Student: The target is preprotein translocase subunit TatB from Candidatus Portnoybacteria: MPKNHVDTRGLPCPEPVLRVMEKIRTADDLAEIVVLVDANREGPKENTKRTAAALGWQAKSISVEEEKEEEEYFKIVFEKIKPE

The starting antibody Fv, numbered sequentially along each chain, is: VH: EVQLLESGGGLVQPGGSLRLSCAASGFTVSTYNMSWVRQAPGKGLEWVSSISRKFNYAYYADSVKGRFTISRDNSKNTLYLQMNSLRAEDTAVYYCARGRSPKGPALSALAVWGQGTTVTVSS VL: QAVLTQPASLSASPGASASLTCTLRSGINVGGNIIYWYQQKPGSPPQYLLRYLSDSSKQQGSGVPSRFSGSKDASANAGILLISGLQSEDEADYYCMIFYGDDQVFGGGTKLTVL

In silico complex, binder last:
């Protein structure tokens, strides 16, 4: 995994949120954080978005991706929220 | 040929126990997400339990938590459902089912199904 | 309140189309959930038909004819299974399913009769 990526696919609640929180705590404010979550349900995507927002990070983009022989997943790119 | 064969169903009194088996062939049970789904007579499908291939997390419907335990024995290529404290509402055909892909998420489509084994809980 | 609601029965003529609905409970958005569909014929286990998230993210089950397709009706908060060119062999029970948290939740099923 690249340094600023978090792969949470296949993890039950609340593991995706915990992994994203830890990555954000150590991230450079100018970096982007890429998170992979399961796409079979909206909970992992919505919970990680809500958690990141509470920690000052917003979803810059959300895409649905598919790797060969795997089911779909969301790729979420987070960036630090700029007040102004 | 990929097959799932359930066994261990039968008649049991309320409060009793049964262990269901699901013998797998044509694939390795530890490499797929595996599930139990039940169907009461004349009723719809109800998910019971799953065990993930990745990390071996066990999941349970609220109606069976604390009473049922899902497990697998890789040396026998077999999935199990230990059912304790059985109730009349547990009466159903119990299906074993396999996820679609050995690389998919912990929670995935149920692509392969067995023929089912019947559990009757009656006094 | 049920997580998924399906009509108990539906009838349609051979050669016509049937549109089976799967309505999600208020508070669960159909747009953010993959809708899975299963077919069950009398005396047989269920069979996986397809899943649908969007037109760009969907999957047909192995060996499932292309006349089976998925869609969504956002205004009704519902997943849709469309069966075109109905054949007598399509007479079966049809279940939708979603993941809700870490649970798998099935709809109550629709009995499709082909008359």
């Amino acid at each position: 995994m690249p340094k600023n990526h978090v792969d949470t696919r296949g993890l039950p609640c609340p593991e995706p949120v915990l992994r994203v929180m830890e990555k954000i705590r150590t991230a450079d404010d100018l970096a982007e954080i890429v998170v992979l979550v399961d796409a079979n349900r909206e909970g992992p995507k919505e919970n990680t978005k809500r958690t990141a927002a509470a920690l000052g990070w917003q979803a810059k983009s959300i895409s649905v991706e598919e790797e060969k022989e795997e089911e779909e997943y969301f790729k979420i790119v987070f960036e630090k929220i700029k007040p102004e | 040929e990929v097959q799932l064969l359930e066994s261990g169903g039968g008649l049991v009194q309320p409060g009793g126990s049964l262990r269901l088996s699901c013998a797998a062939s044509g694939f390795t049970v530890s490499t797929y997400n595996m599930s139990w789904v039940r169907q009461a007579p004349g009723k719809g499908l109800e998910w019971v339990s799953s065990i993930s291939r990745k990390f071996n997390y066990a999941y349970y419907a609220d109606s069976v938590k604390g009473r049922f335990t899902i497990s697998r024995d890789n040396s026998k290529n077999t999935l199990y459902l230990q059912m304790n404290s059985l109730r009349a509402e547990d009466t159903a055909v119990y299906y074993c089912a396999r996820g679609r892909s050995p690389k998919g998420p912990a929670l995935s489509a149920l692509a392969v199904w067995g023929q089912g084994t019947t559990v009757t809980v009656s006094s | 309140q049920a997580v998924l609601t399906q009509p108990a029965s539906l009838s349609a003529s051979p050669g016509a189309s049937a549109s089976l609905t799967c309505t999600l409970r208020s508070g669960i958005n159909v747009g953010g959930n993959i809708i899975y569909w299963y077919q069950q014929k009398p005396g047989s286990p269920p069979q996986y038909l397809l899943r649908y998230l969007s037109d760009s993210s969907k999957q047909q089950g192995s060996g499932v004819p292309s006349r089976f397709s998925g869609s969504k009706d956002a205004s009704a908060n519902a997943g849709i299974l469309l069966i075109s060119g109905l054949q007598s062999e399509d007479e079966a029970d049809y279940y939708c399913m979603i993941f809700y948290g870490d649970d798998q939740v099935f709809g109550g099923g629709t009995k499709l009769t082909v008359l």

Tutor: All structures and binding effects here are predictions that only experiments could confirm.

Student: The first trial is VL Y36R/D102W. In CDR-L1, Y36 grazes target N40 and E71. In CDR-L3, D102 rests on target P12, hydrogen-bonds to the C13 backbone and forms a salt bridge with R41. What happens?

Tutor: The variant scores far below the start, which remains our reference. No reliable bound arrangement emerges, so there are no new contacts to inspect, and neither swap can be blamed alone.

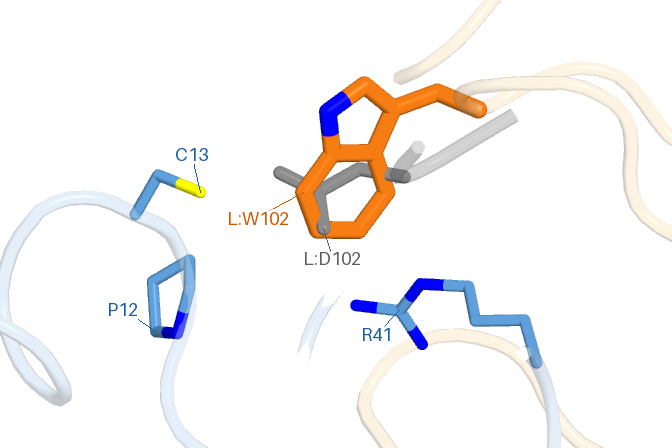
VL D102W near target P12, C13 and R41, with the old side chain gray, the new one orange and target residues blue. Dashes in these pictures mark polar contacts in a single prediction; some don't hold up in repeat predictions, and the text doesn't count them.

Student: What about VH K54R in CDR-H2? The lysine hydrogen-bonds to the backbone of target R9.

Tutor: It comes out ahead in the prediction and becomes the reference. Arginine keeps that bond, while VH L107 loses contact with target R41. Its broader charged group may offer better bonding geometry, though the contacts do not clearly explain the gain.

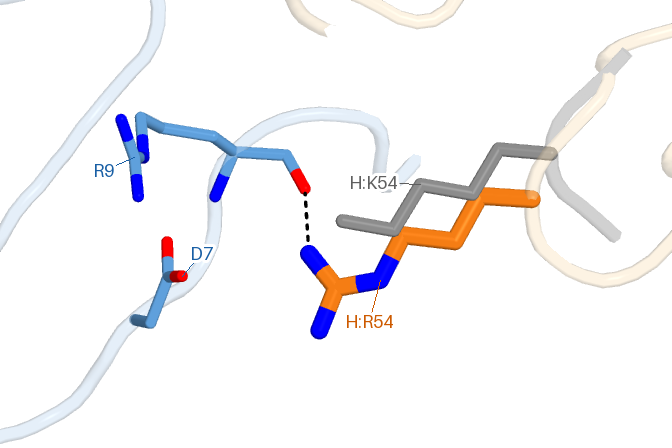
VH K54R beside target D7 and R9.

Student: VL F99, in CDR-L3, lies against target N40 and R41. How does F99D fare?

Tutor: The modelled interface deteriorates, so phenylalanine stays. Aspartate touches and hydrogen-bonds to target N40 but leaves R41, and VL I34 and Y36 lose contact with target A39 and E71, respectively. A new polar bond apparently cannot replace the ring's packing.

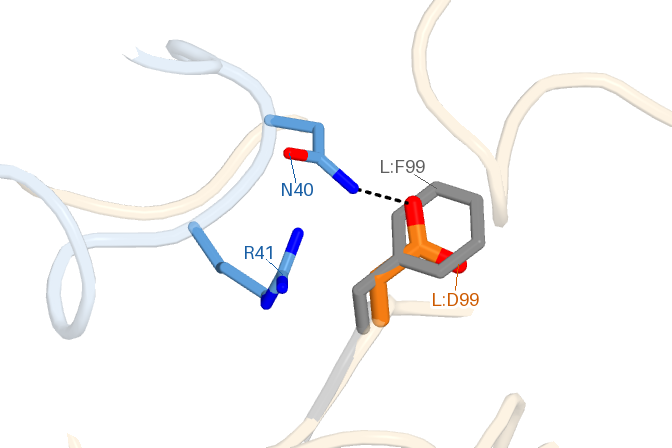
VL F99D with target N40 and R41.

Student: And VH A106S in CDR-H3, where alanine sits against target G10?

Tutor: This is expected to enhance affinity and is carried forward. Serine hydrogen-bonds to target D38, and VH Y59 gains a bond to the target G10 backbone, although VL Y36 lets go of target E71. A small hydroxyl probably suits this spot by reaching the carboxylate with little added bulk.

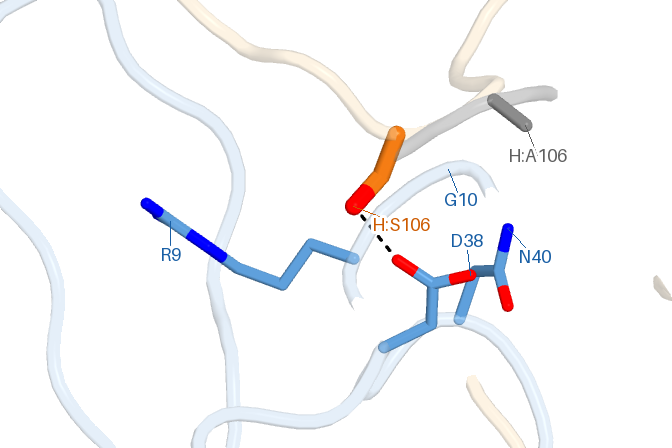
VH A106S near target R9, G10, D38 and N40, with the old binder laid onto the new pose.

Student: Take VH V29I with VL N33D/F99I. V29, in CDR-H1, has no steady target contact. N33, in CDR-L1, brushes target R41 and E42, and VL F99 rests on target N40 and R41.

Tutor: That falls far behind the reference in the prediction. VH I29 still makes no steady contact, VL D33 skims target N40 through E42, and VL I99 keeps the ring's partners. Losing the ring or placing an acid near target E42 could be costly, but this trial cannot separate them.

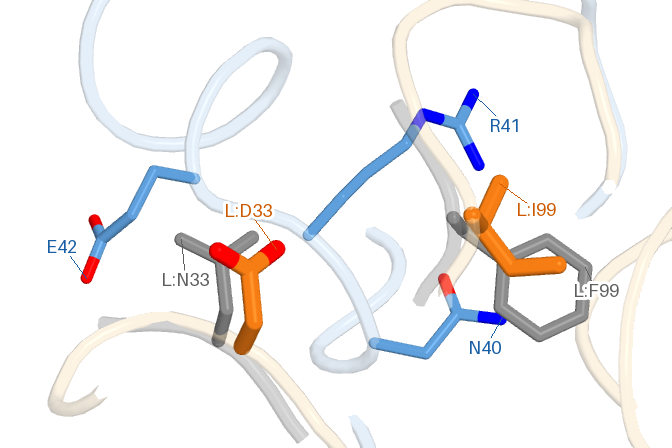
VL N33D/F99I beside target N40, R41 and E42.

Student: What if the only swap is VL F99L, at that same contact with target N40 and R41?

Tutor: It scores far below the reference. Leucine still touches both residues, so the contacts do not explain the drop. Phenylalanine's particular flat shape may matter, since hydrophobicity alone seems insufficient.

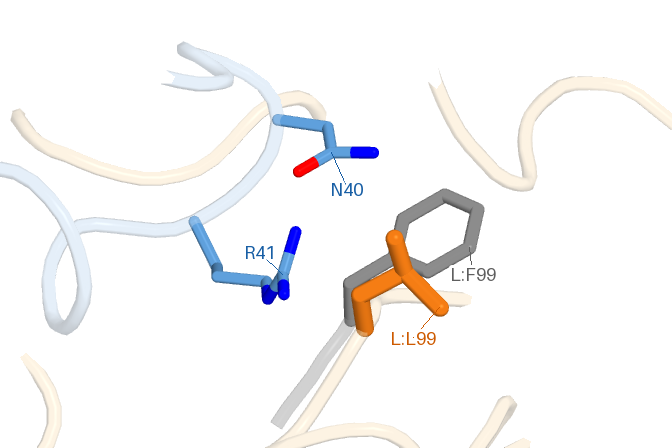
VL F99L against target N40 and R41.

Student: How about VH F55Y/S106H/L107H? F55, in CDR-H2, touches target L11. In CDR-H3, S106 bonds to target D38, and the L107 backbone bonds to target N40.

Tutor: These swaps are expected to reduce affinity and are dropped. VH Y55 and H107 preserve the old contacts, but H106 gives up the bond and only brushes target R9 and G10. VL F99 also loses target R41. Histidine may be too large to take serine's place, though its effect is not isolated.

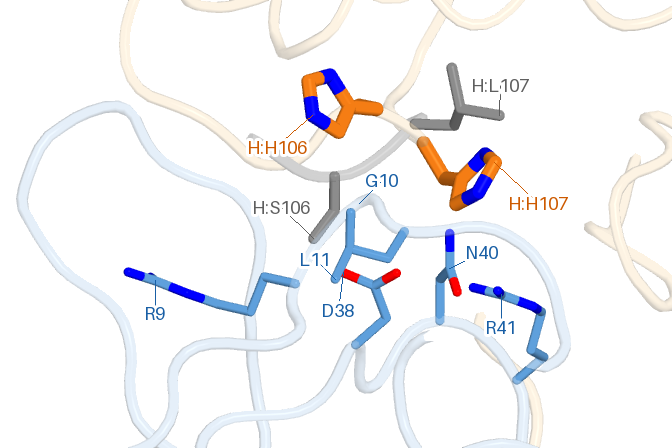
VH S106H/L107H near target R9, G10, D38 and N40.

Student: Consider VH Y59W/P105I with VL G101N. Y59, in CDR-H2, bonds to the target G10 backbone and rests on P12. P105, in CDR-H3, touches target R9, and the backbone of G101, in CDR-L3, bonds to target R41.

Tutor: The combination comes out behind in the prediction. VH W59 keeps only target P12, while VH I105 touches target R9 and E70 and makes a backbone bond with G10. VL N101 loses steady contact, and VH S101 and S106 lose their hydrogen bonds. The lost bonds plausibly outweigh the added packing.

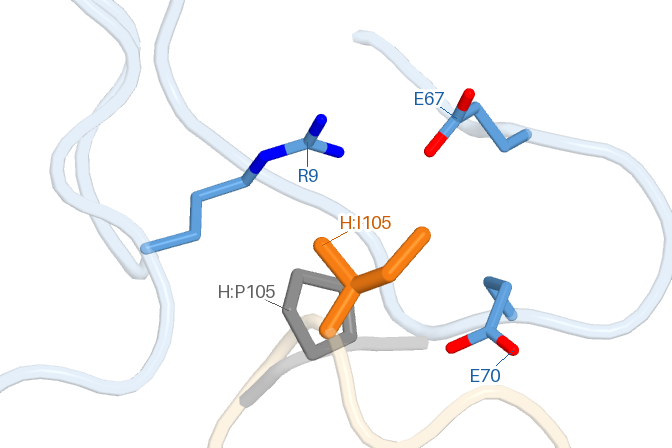
VH P105I with target R9, E67 and E70.

Student: VL I34, in CDR-L1, nestles against target A39 and N40. What does I34H do?

Tutor: The modelled interface deteriorates sharply. Histidine retains target N40 and bonds to the A39 backbone, but VH S106 loses its bond to target D38, and VL framework residue R51 loses its salt bridge with target E71. The ring may unsettle the surrounding fit.

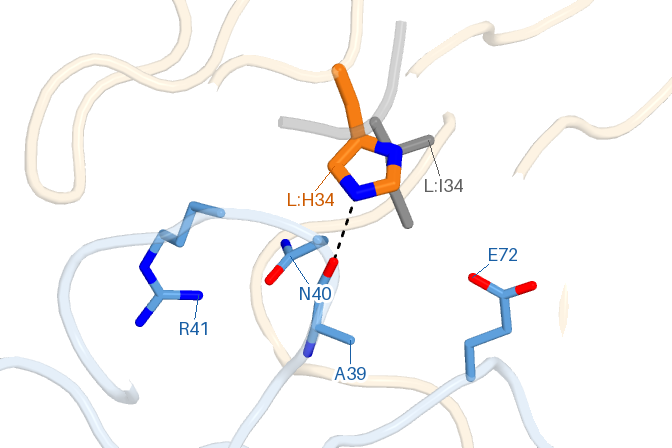
VL I34H near target A39, N40, R41 and E72.

Student: And VH S101D/G104Y/P105E, all in CDR-H3? S101 bonds to the target E69 backbone, while VH G104 grazes target E70 and VH P105 touches target R9.

Tutor: It scores far below the reference. VH D101 contacts target E69 and E70, and VH Y104 spreads over target E70 through Y73, each bonding to the target backbone. VH E105 stays on target R9. Adding acids beside a run of glutamates probably causes repulsion, and replacing glycine may strain the loop.

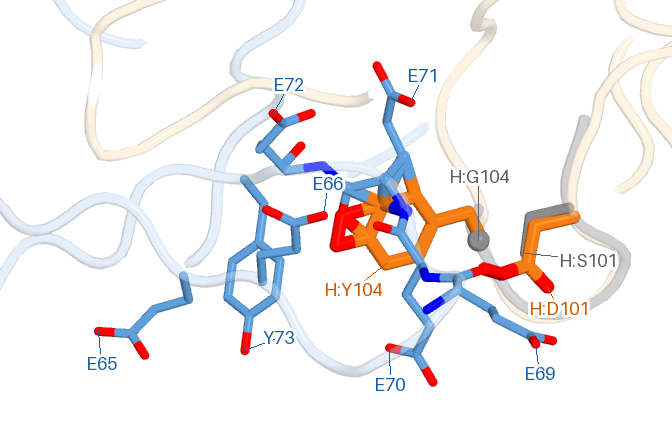
VH S101D/G104Y beside target E69 through Y73.

Student: What follows from VH S108G with VL I34T? S108, in CDR-H3, leans on target E71, and VL I34 contacts target A39 and N40.

Tutor: The modelled interface improves, giving a new reference. VL T34 touches target N40, shares a backbone hydrogen bond with it and also bonds to E72. VH G108 only skims target E71, but its loop gains contacts along target E69 through E71. VL F99 and D102 lose their interactions with target R41. A compact polar residue and a more flexible loop may fit the acidic stretch better, though neither earns the credit alone.

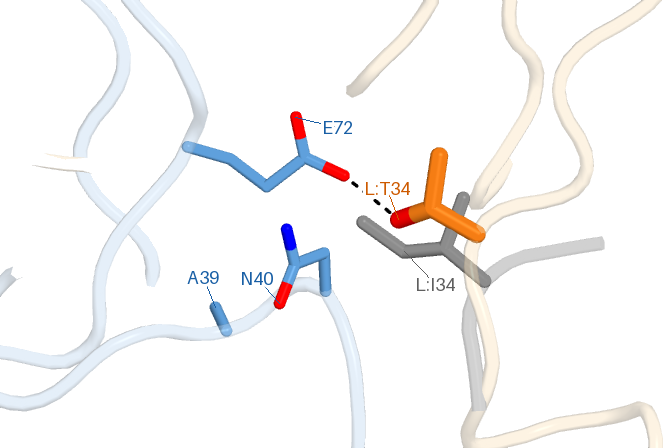
VL I34T with target A39, N40 and E72.

Student: Now VH F55E/P105T/A109P. Here F55 only brushes target L11 and R19. In CDR-H3, P105 rests on target R9, and A109 grazes target E71.

Tutor: This set comes out ahead in the prediction and becomes the reference. VH E55 forms a salt bridge with target R19, which VH Y57 now bonds to as well. VH T105 keeps target R9 and bonds to E70 through both backbone and side chain, as other binder contacts with that glutamate disappear. VH P109 remains marginal. The charge pairing and threonine's bonds are plausible contributors.

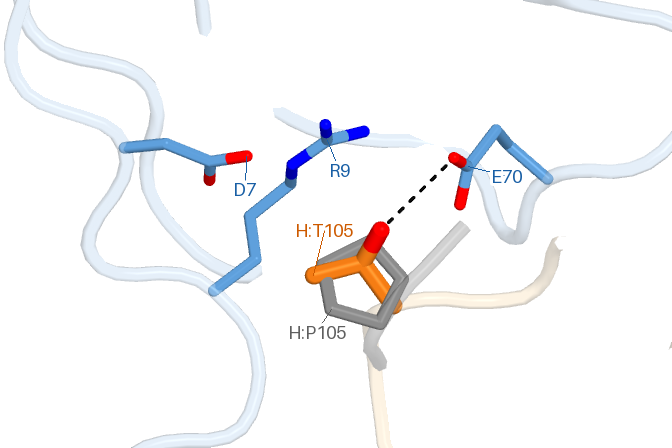
VH P105T near target D7, R9 and E70.

Student: What of VH S106Y with VL T34Y/F99Y? The serine bonds to target D38 and touches E71. Both VL residues lie against target N40, with threonine adding a backbone bond.

Tutor: They are expected to reduce affinity greatly. VH Y106 rests on target G10 without the D38 bond, and VH T105 loses its bonds to target E70. VL Y34 keeps target N40 and bonds to E72, but VL Y99 makes only glancing contact. The added bulk probably disturbs the fit, with no single swap identifiable as the cause.

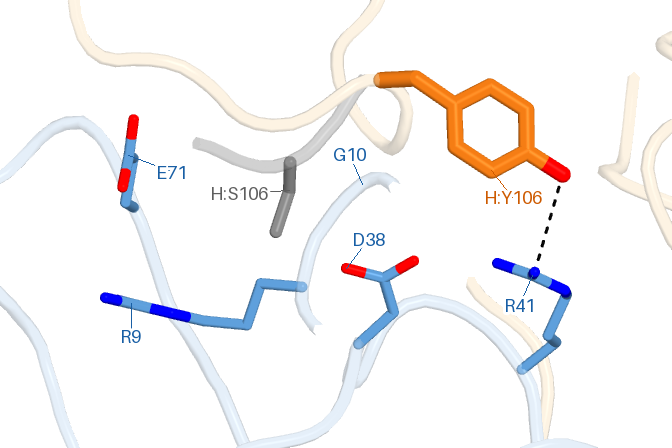
VH S106Y among target R9, G10, D38, R41 and E71.

Student: How does VH R100S/S106A compare? R100, in CDR-H3, bonds to the target E70 backbone and pairs with E71, while VH S106 engages target D38 and E71.

Tutor: It scores about level with the reference, which stays. VH S100 has no steady contact, A106 makes only faint ones, and T105 loses its bonds to target E70. The contacts do not explain this tolerance, and serine's earlier advantage may depend on its surroundings.

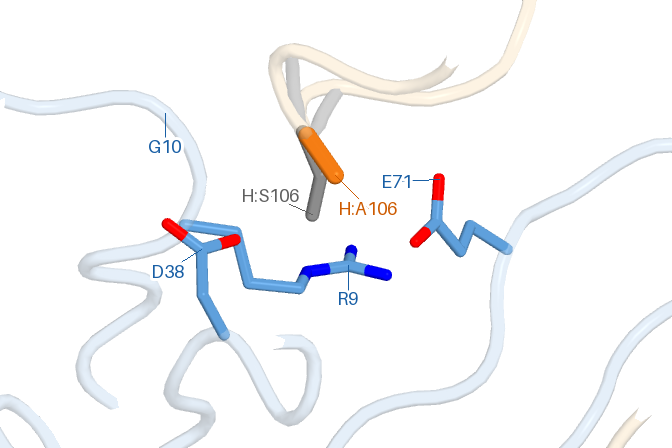
VH S106A near target R9, G10, D38 and E71.

Student: VH Y57, in CDR-H2, covers target L11, P12 and E15 and bonds to R19. What about Y57H?

Tutor: The prediction is essentially unchanged, and tyrosine is retained. Histidine keeps only target P12, suggesting that a ring against this proline supplies most of what the position offers.

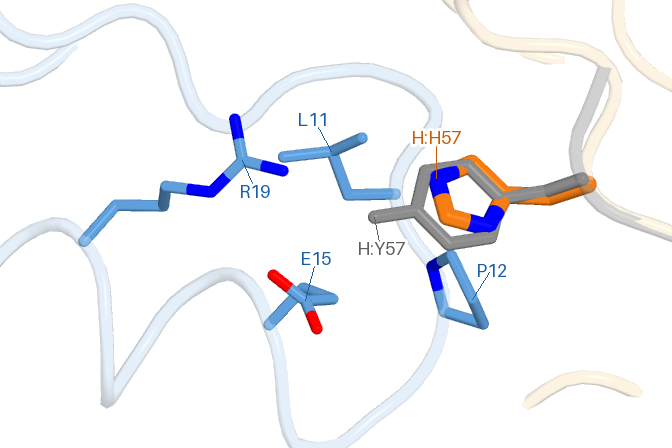
VH Y57H with target L11, P12, E15 and R19.

Student: And VH R100L/P109A? The arginine engages target E70 and E71, while the proline just reaches E71.

Tutor: This roughly ties with the reference in the prediction and is not adopted. Neither new residue has a steady contact. VH Y57 and T105 lose hydrogen bonds, while VL D102 regains its salt bridge with target R41. Both trials replacing VH R100 suggest that its salt bridge is dispensable.

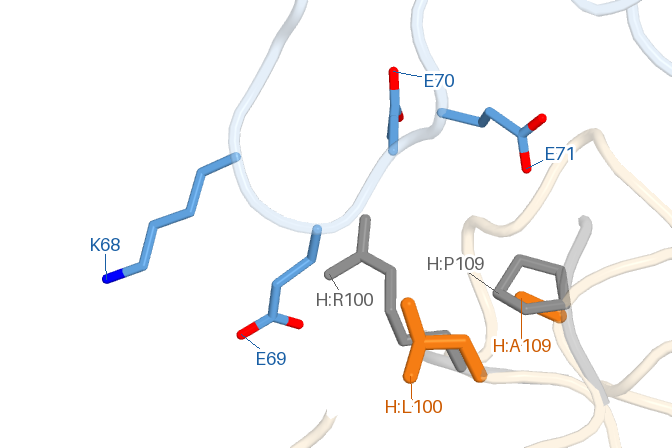
VH R100L/P109A beside target K68 through E71.

Student: What does VL D102F do? The aspartate touches target P12 and bonds to the C13 backbone.

Tutor: It scores below the reference. Phenylalanine lies across target G10, L11 and P12 but loses the bond, and VH Y57 loses target E15 and R19. A hydrogen-bond acceptor seems more useful here than extra hydrophobic surface, consistent with the trial containing VL D102W.

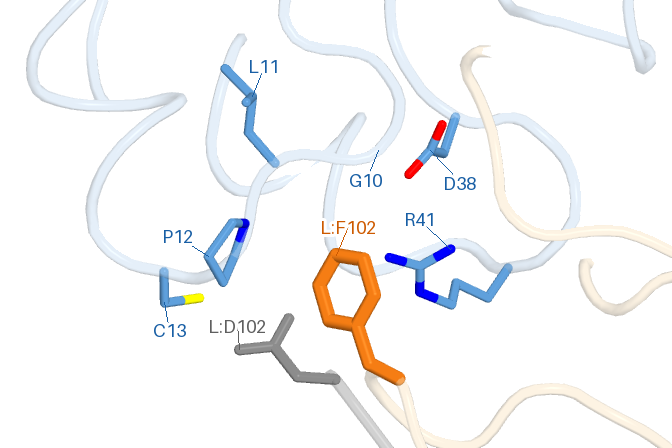
VL D102F near target G10, L11, P12 and C13.

Student: Consider VH Y59T/T105V/S106R. The tyrosine engages target G10 and P12, the threonine R9 and E70, and the serine D38 and E71.

Tutor: The modelled interface deteriorates, so the reference holds. VH T59 scarcely reaches target P12, while valine keeps only target R9 and arginine only E71. Each position loses its hydrogen bonding, and new bonds elsewhere in CDR-H3 apparently do not compensate.

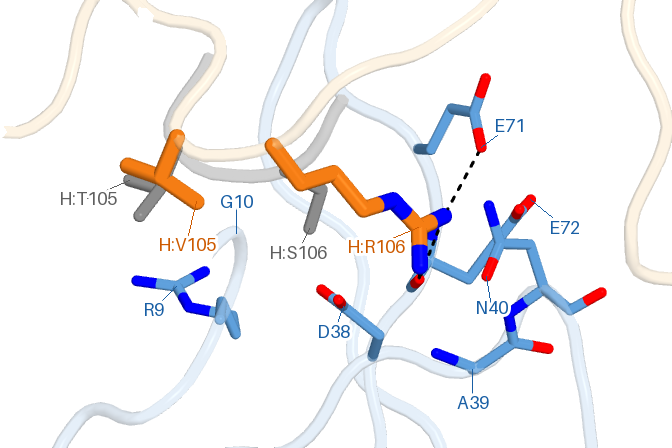
VH T105V/S106R with target R9, G10, D38 and E71.

Student: Which design is best overall?

Tutor: The one carrying VH K54R/F55E/P105T/A106S/S108G/A109P and VL I34T, which scores far above the start and has a confidently predicted interface: VH: EVQLLESGGGLVQPGGSLRLSCAASGFTVSTYNMSWVRQAPGKGLEWVSSISRRENYAYYADSVKGRFTISRDNSKNTLYLQMNSLRAEDTAVYYCARGRSPKGTSLGPLAVWGQGTTVTVSS VL: QAVLTQPASLSASPGASASLTCTLRSGINVGGNTIYWYQQKPGSPPQYLLRYLSDSSKQQGSGVPSRFSGSKDASANAGILLISGLQSEDEADYYCMIFYGDDQVFGGGTKLTVL

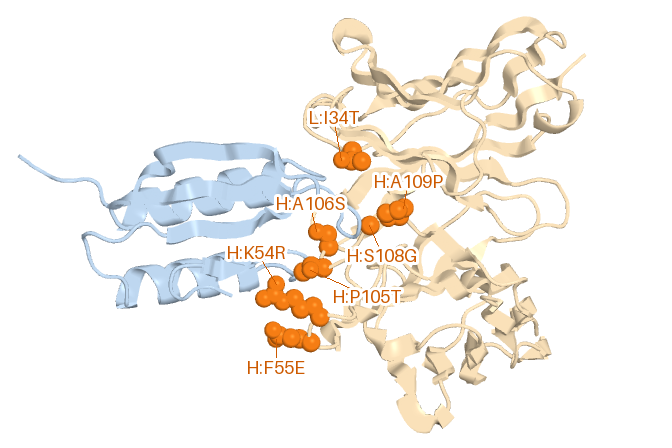
The final complex, with the target pale blue, the binder pale orange and side chains that differ from the start as orange spheres.

Student: So what does this target want from a binder?

Tutor: Around target N40, the predictions favor phenylalanine at VL 99 and a compact residue such as threonine at VL 34. They favor aspartate at VL 102 for the target C13 backbone, and a small residue at VH 106, where serine can reach target D38.

In CDR-H2, they favor arginine at VH 54 near target D7 and R9, and rings at VH 57 and 59 against target P12. Glutamate at VH 55 facing target R19, threonine at VH 105 facing target E70, and glycine at VH 108 have support only from combined swaps, as does keeping VH Y59. VH 100 and 109 appear tolerant.

The predictions argue against replacing VL F99, putting bulky side chains at VL 34, VL 102 or VH 106, and loading CDR-H3 with acids beside the target's glutamates.